# Tuning a minibinder against a DUF1643 protein

The target is a DUF1643 domain-containing protein from Rhodobacterales, possibly a single domain of it: MLQPVLNQHDPGGRRMIRLPDGVVSDAEFSEDQRFRQKLMRDWTPEGRESRTILWIGMNPSTANINFNDPSCHREFLFSRQWGYTRYLKGNILDYRATRPRDIPRDLGAARTPRNLEAIMEMADDAECVVIAHGNMLKRHQPAIDDVLRVVAQNRVPMFCLGQTGKGFPRHVLTVPADVQLQRLAMLEP

The starting minibinder has 65 residues: MPELSPTDFLTRSEEARRTWRALRRRLREAGPAMTDEDFAALARRALSKVDPDIVRFLLSQFEPF

In silico complex, binder last:
């Protein structure tokens, strides 16, 4: 018997993209559904070793086990194009919101302690990490630093899609289809 | 030094990828007992037959970004 509806939170987005047939999916949400700590897609051919890529965005939007949002869909397409067979998604902030203005101003309310733990677990599984969170506010810098530190400590190779004019790693929706991955550079303030 | 893309890394040596993943797991399991210097020495030995350019890329993970 399913519990009563636990949908205490609506991230506000409407764009949902069906996954291709045969893609295995998983996700981890907080109990109240306000946060998403993990998202996984696996299209590894039967009998083959998986090749896993981890993407780090700003915060989750509408994607779940059944559907992609536009960012996750584009990350999936790039990952498949580059020869990966398994996709993991984490975020600087695990609070679910399509519009940045709907993210709580207080950093402690915009992320959970579980978020960094989940990112460490996904980094353990990944062969590379792409940092693609786009421009973020100065008040978010401690969360960015925390995520970059735990990923760097893992020694998984770290990449980005280039830099914004403000020096942040570019967001996946802002890059051309033929973008080349770059080694993540030290960003200067 | 030339930039190594994820596509280049993925395709140039499956041995390097698998070995590096195994080394990272060992680093996690060892925790504070293994210094970065100890890990780098272990990695150089384990990757002794891997293309030196790939090894240099992987070992650069001990330097600031």
């Amino acid at each position: 018997m399913l519990q009563p509806v636990l949908n205490q939170h609506d991230p506000g987005g409407r764009r949902m993209i069906r996954l291709p047939d045969g893609v295995v999916s998983d996700a981890e949400f907080s109990e109240d559904q306000r946060f998403r700590q993990k998202l996984m897609r696996d299209w590894t051919p039967e009998g083959r070793e998986s090749r896993t890529i981890l993407w780090i965005g700003m915060n989750p939007s509408t994607a779940n086990i059944n559907f992609n949002d536009p960012s996750c869909h584009r990350e999936f397409l790039f990952s498949r194009q580059w020869g990966y067979t398994r996709y993991l998604k984490g975020n600087i902030l695990d609070y679910r919101a399509t519009r940045p203005r709907d993210i709580p101003r207080d950093l402690g309310a915009a992320r959970t302690p579980r978020n960094l733990e989940a990112i460490m677990e996904m980094a353990d599984d990944a062969e590379c990490v792409v940092i693609a969170h786009g421009n973020m506010l100065k008040r978010h810098q401690p969360a960015i630093d925390d995520v970059l530190r735990v990923v760097a400590q893992n020694r998984v190779p770290m990449f980005c899609l280039g830099q914004t004019g403000k020096g942040f790693p570019r967001h996946v929706l802002t890059v051309p289809a033929d973008v080349q991955l770059q080694r993540l550079a030290m960003l200067e303030p | 030094m030339p930039e190594l893309s994820p596509t280049d890394f993925l395709t140039r040596s499956e041995e390097a990828r698998r070995t590096w993943r195994a080394l990272r797991r060992r680093l996690r399991e060892a925790g504070p007992a293994m210094t970065d210097e100890d890990f780098a020495a272990l990695a150089r030995r384990a990757l002794s037959k891997v293309d030196p350019d790939i090894v240099r890329f992987l070992l650069s993970q001990f330097e600031p970004f």

The site combines a hydrophobic patch (target Y84, P157, F159 and L181), an acidic stretch (target D124, D125 and E127) and the target arginines R51, R155 and R183. The binder meets it mainly through helix 1, helix 3 and the C-terminal tail.

All structures and binding effects here are computed, not measured. Each design makes swaps in the parent, the best binder so far, and these carry forward only if it becomes the new parent.

## The N-terminal loop and the patch around target R183

What happens with E3->L, L4->F and F57->T? Binder E3 rests on target Q182 and hydrogen-bonds to the target R183 backbone, L4 grazes target F159, and F57 covers target P157, F159 and R183. The calculation strongly disfavors the design. No reliable binding pose emerges, perhaps because threonine is too small and polar to replace the ring.

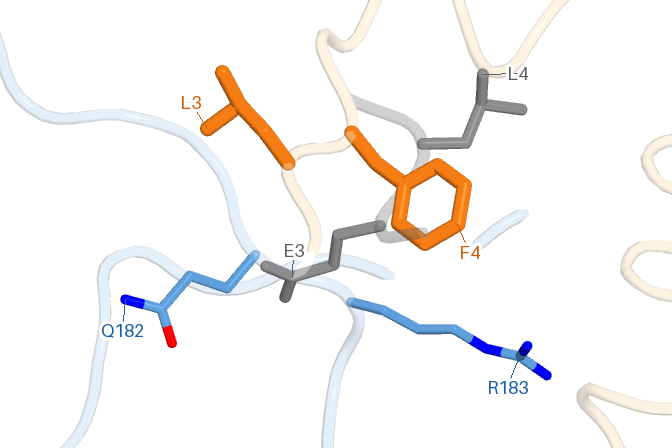
E3->L and L4->F are overlaid on the parent's pose near target Q182 and R183, with old side chains gray, new ones orange and target residues blue. Dashes in these pictures mark polar contacts in a single prediction; the text counts only contacts that most of the models share.

How do E3->W, R21->I and F57->Y fare? Binder E3 and F57 both contact target R183, while R21 only brushes the acidic stretch. This combination is disfavored. W3 lies against target R183, I21 meets target E127, and Y57 hydrogen-bonds to the target M158 backbone. Lost packing may outweigh these contacts: Y57 leaves target F159, and binder L10 leaves target R51.

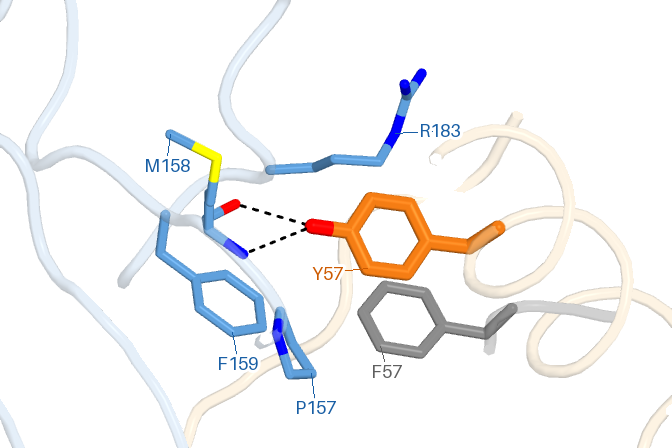
F57->Y is shown with target P157, M158, F159 and R183.

What about E3->Q with E14->A? Binder E3 bonds to the target R183 backbone, and E14 forms a salt bridge with target R51. The calculation disfavors the pair. Neither new residue holds a steady contact, and binder P6 and L10 lose target Y84 and R51, respectively. A new salt bridge from binder R21 to target D125 apparently cannot compensate.

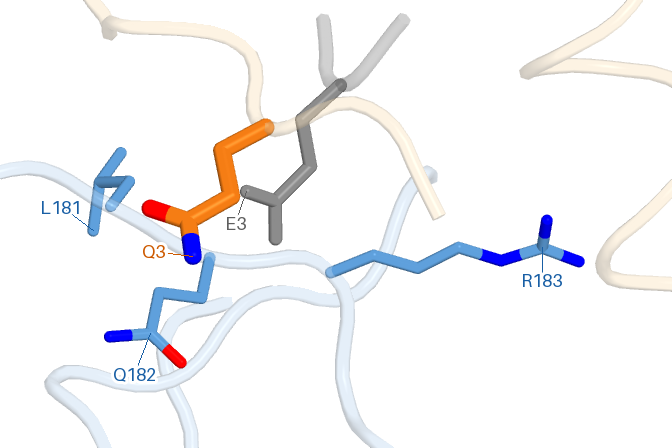
E3->Q appears beside target L181, Q182 and R183.

## Helix 1, from target W82 to the acidic stretch

What follows from E14->L, R24->D and L58->I? Binder E14 pairs with target R51, and L58 skims target P157. Binder R24 hydrogen-bonds to target N154 and the backbones of target A123, A126 and N154, while lying against target R155 and V156. The design is heavily disfavored. Its placement is uncertain, plausibly because aspartate cannot donate arginine's hydrogen bonds and brings negative charge toward the acidic stretch.

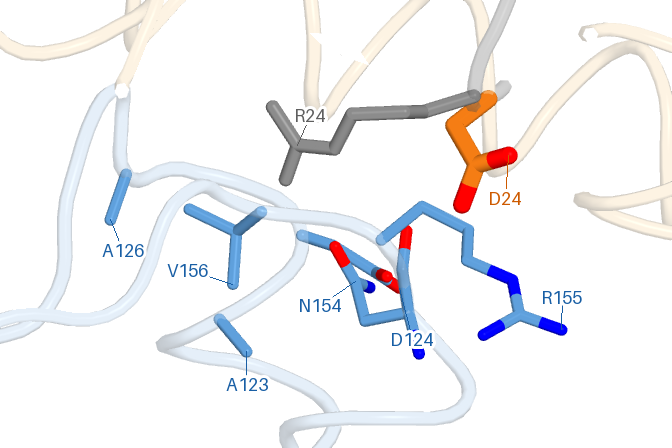
R24->D is overlaid on the parent's pose near target A123, D124, A126 and N154.

How does the binder respond to T7->V, L10->F and R28->L? T7 lightly touches target W82, L10 sits against target R51 and G83, and R28 makes a salt bridge with target D124. These swaps are disfavored by the calculation. No dependable pose is found, leaving the lost charge pair and crowding by phenylalanine as possible causes.

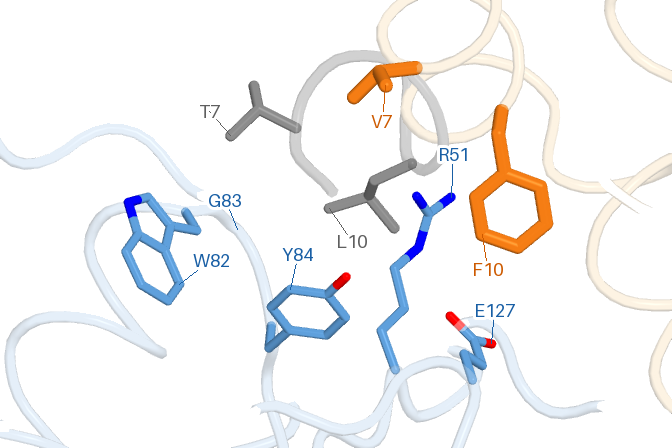
L10->F and T7->V are placed on the parent's pose beside target R51, W82, G83 and Y84.

What do T7->H, R24->Y and Q61->D do? Binder T7 borders target W82, R24 bonds to several target backbone groups, and the Q61 backbone bonds to target R155. The calculation disfavors this design by a wide margin. It has no clear pose, and one likely factor is that tyrosine's single hydroxyl cannot reproduce arginine's network.

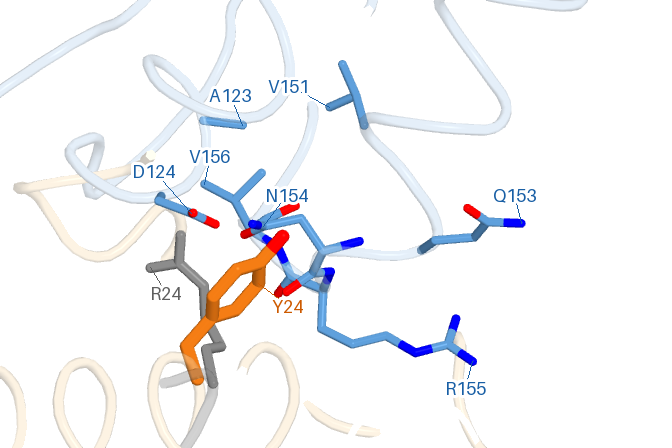
R24->Y is overlaid on the parent's pose among target A123, N154, R155 and V156.

Where does E3->Q lead when paired with L10->H? Binder E3 contacts target Q182 and R183, while L10 contacts target R51 and G83. The pair is disfavored. The binder cannot be placed reliably. Histidine may be too polar for this spot, though the loss of E3 could also matter.

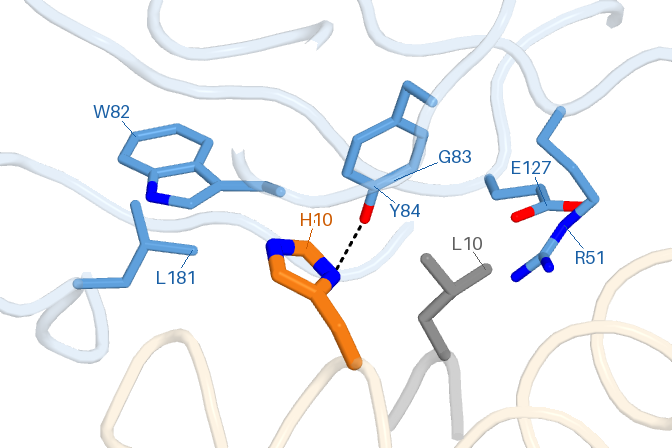
L10->H is shown with target R51, W82, G83 and Y84.

What comes of E14->L, R24->F and S60->D? Binder E14 pairs with target R51, R24 bonds to the target backbone, and S60 hydrogen-bonds to target R183. The result is strongly disfavored. No trustworthy pose shows whether D60 pairs with target R183, and phenylalanine's lack of side-chain hydrogen-bond donors probably costs the design at position 24.

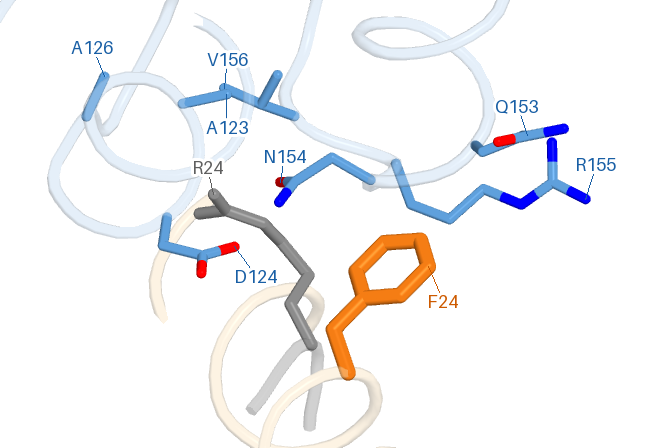
R24->F is placed on the parent's pose near target A123, A126, N154 and R155.

How do R24->H and L58->K compare with the parent? Binder R24 reaches target A123, A126 and N154, whereas L58 only grazes target P157. The parent is favored by far. The new design has no settled pose. Histidine may be too short to span those partners, and lysine may sit poorly beside the hydrophobic patch.

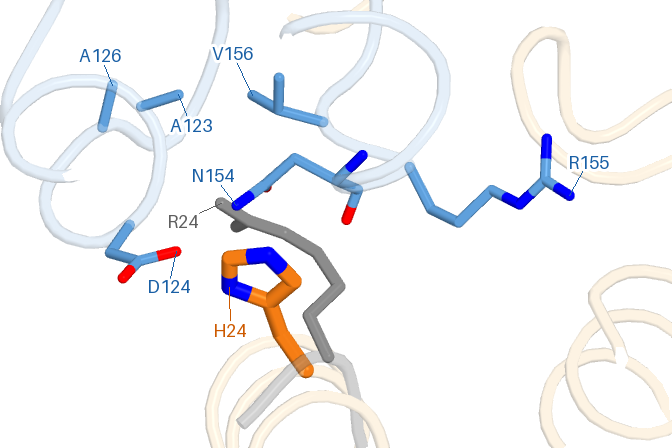
R24->H is overlaid on the parent's pose beside target A123, A126 and N154.

What is the effect of L10->A, R21->S and R24->K? Binder L10 rests on target R51 and G83, R21 skirts the acidic stretch, and R24 holds the adjacent target backbone. The calculation strongly disfavors the set. Again the pose is uncertain. Lysine keeps the charge but lacks arginine's flat array of donors, so geometry may matter, although trimming L10 or R21 could share the blame.

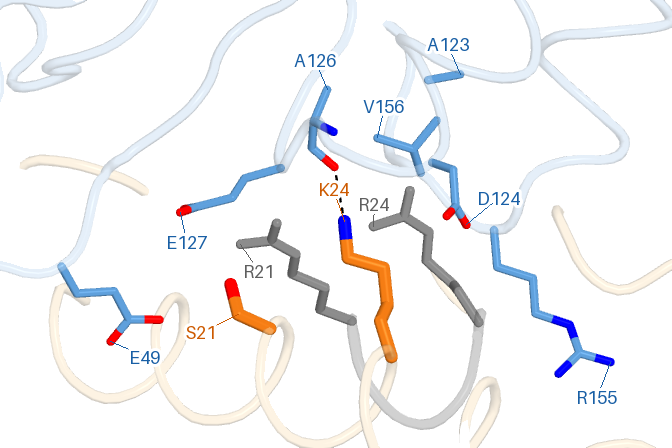
R24->K and R21->S appear with target A123, D124, A126 and E127.

How do L4->I, R17->Q and L27->K turn out? Binder L4 brushes target F159, and L27 brushes target Q153 and R155. Binder R17 forms a salt bridge with target E127 but lies close to the positive target R51. The design is strongly favored and becomes the parent, carrying all three swaps forward.

Q17 hydrogen-bonds to target Y84 and still rests on target E127. I4 has no steady contact, and K27 sits near the like charge of target R155. The pose shifts: binder P6, F9 and L10 gain target Q182, F159 and W82, respectively. Meanwhile P6 leaves target Y84, L10 stops packing against target R51, and binder E14 loses its salt bridge. Relief of repulsion at position 17 is a plausible explanation, but no swap is tested alone.

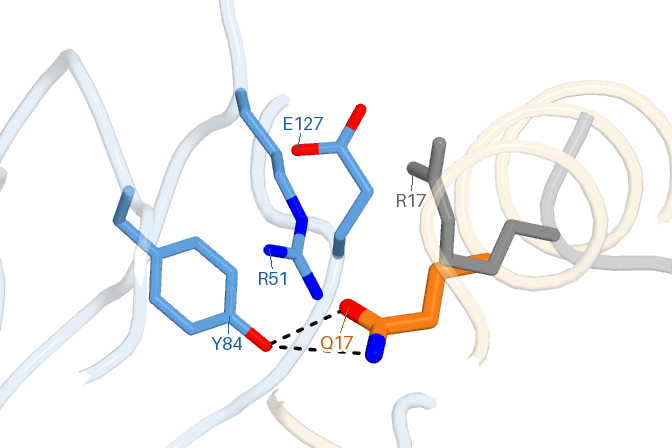
R17->Q is shown with target R51, Y84 and E127.

## The edge near target R51 and the binder's tail

What happens with E14->Q and F65->R? In this parent, E14 leans on target R51 and F65 has no steady partner. The calculation heavily disfavors the pair. No reliable pose remains, and the modest contacts involved do not explain so large an effect.

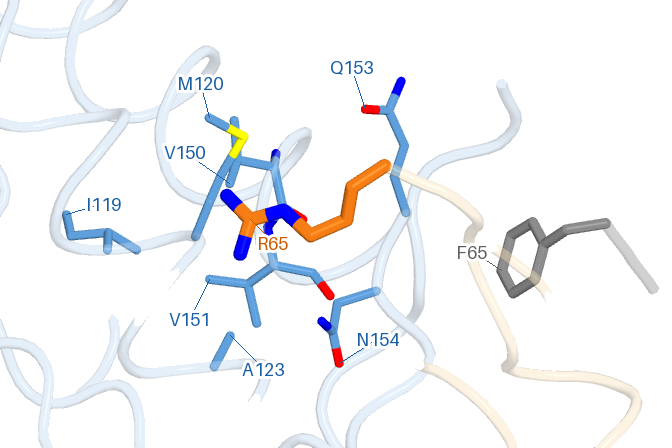
F65->R is overlaid on the parent's pose near target M120, A123, V150 and N154.

What about R18->T with Q61->F? Binder R18 forms a salt bridge with target E49 and bonds to the target S50 backbone. Binder Q61 bonds to the target M158 backbone and touches target R183 and M186. This design is disfavored. T18 only grazes target E49 and E127, F61 lies against target P157, M158 and R183, and binder F57 loses its backbone bond to target R183. The new packing probably fails to repay the lost polar contacts.

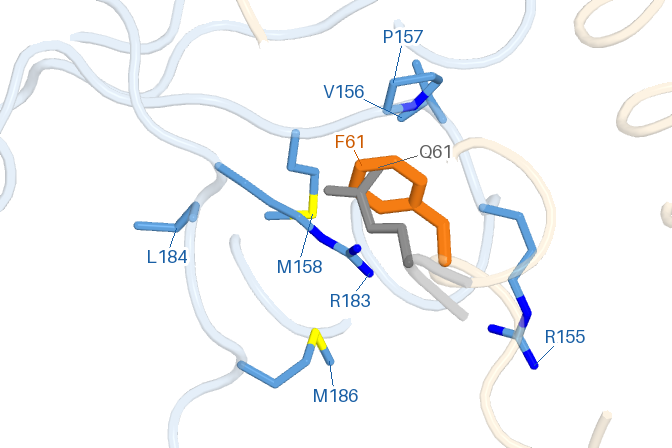
Q61->F appears among target P157, M158, R183 and M186.

How do E14->A and T19->I fare together? Binder E14 rests against target R51, while T19 has no lasting target contact. The calculation favors this design, and both swaps pass into the new parent. A14 still meets target R51, and I19 has no steady partner. Binder F39 gains target R155 and binder F62 gains target P157, while R18 loses its bond to target S50.

E14->A appeared earlier in a disfavored design, but with a different companion swap and a salt bridge to lose. With that bridge already gone, helix-friendly alanine may be sufficient. An indirect contribution from I19 is also possible.

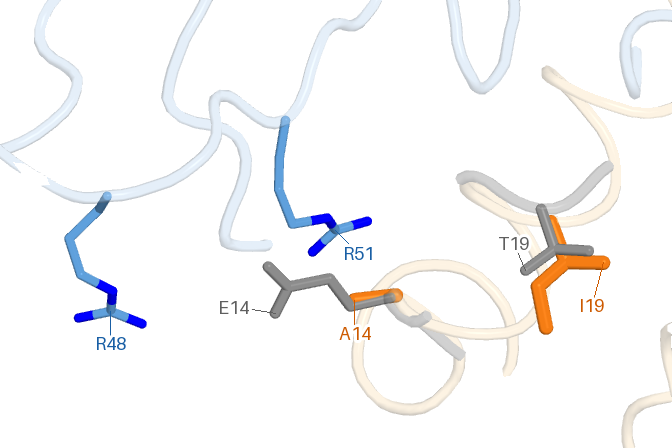
E14->A and T19->I are shown with target R48 and R51.

What results from Q61->F with E63->P? Binder Q61 now lies against target R183, and E63 skims target R155. The calculation finds about no difference, so the parent stays. F61 covers target P157, F159 and R183, while P63 has no steady contact. Gains elsewhere include binder Q17 meeting target C128. However, binder F9 leaves target P157, F39 leaves target R155, and F57 loses its backbone bond to target R183, so gains and losses seem to cancel.

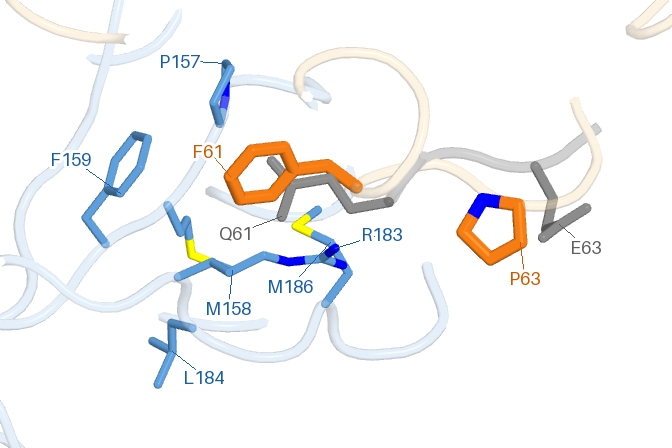
Q61->F and E63->P appear beside target P157, F159 and R183.

## The whole interface

The best design carries L4->I, E14->A, R17->Q, T19->I and L27->K. The calculation strongly favors it over the start and predicts its interface with confidence.

Its sequence is: MPEISPTDFLTRSAEAQRIWRALRRRKREAGPAMTDEDFAALARRALSKVDPDIVRFLLSQFEPF

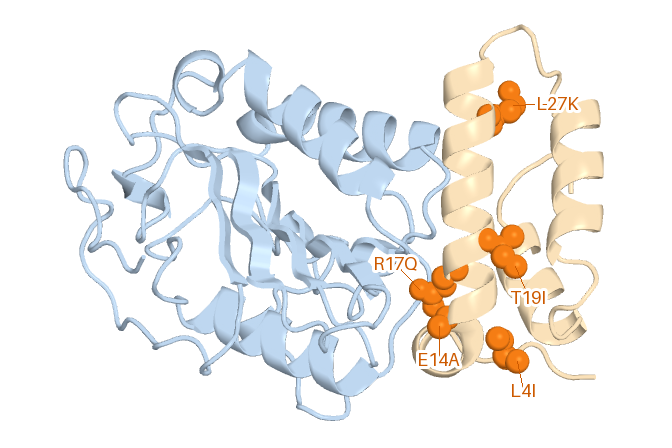
The final complex shows the target in pale blue, the binder in pale orange and side chains that differ from the start as orange spheres.

The predictions favor a binder that covers the hydrophobic patch with nonpolar side chains. Binder P6, F9, L10 and F57 gather around target F159, while binder F9, W20 and F62 cover target P157. Near target R51, the favored combination has a small residue at binder position 14 and a neutral hydrogen-bonding one at 17, where glutamine bonds to target R51 and Y84.

Around this patch, they favor complementary polar groups. Binder R18 pairs with target E49, binder R21, R25 and R28 line the acidic stretch, binder D36 pairs with target R155, and binder S60 bonds to target R183. Binder R24, which bonds to the target A123 and A126 backbones and to target N154, looks especially worth keeping: every design replacing it is strongly disfavored, though each also carries other swaps.

With the same caution about combined swaps, the predictions argue against replacing binder L10 or F57, removing the salt bridges of binder R18 or R28, and placing a positive charge beside target R51.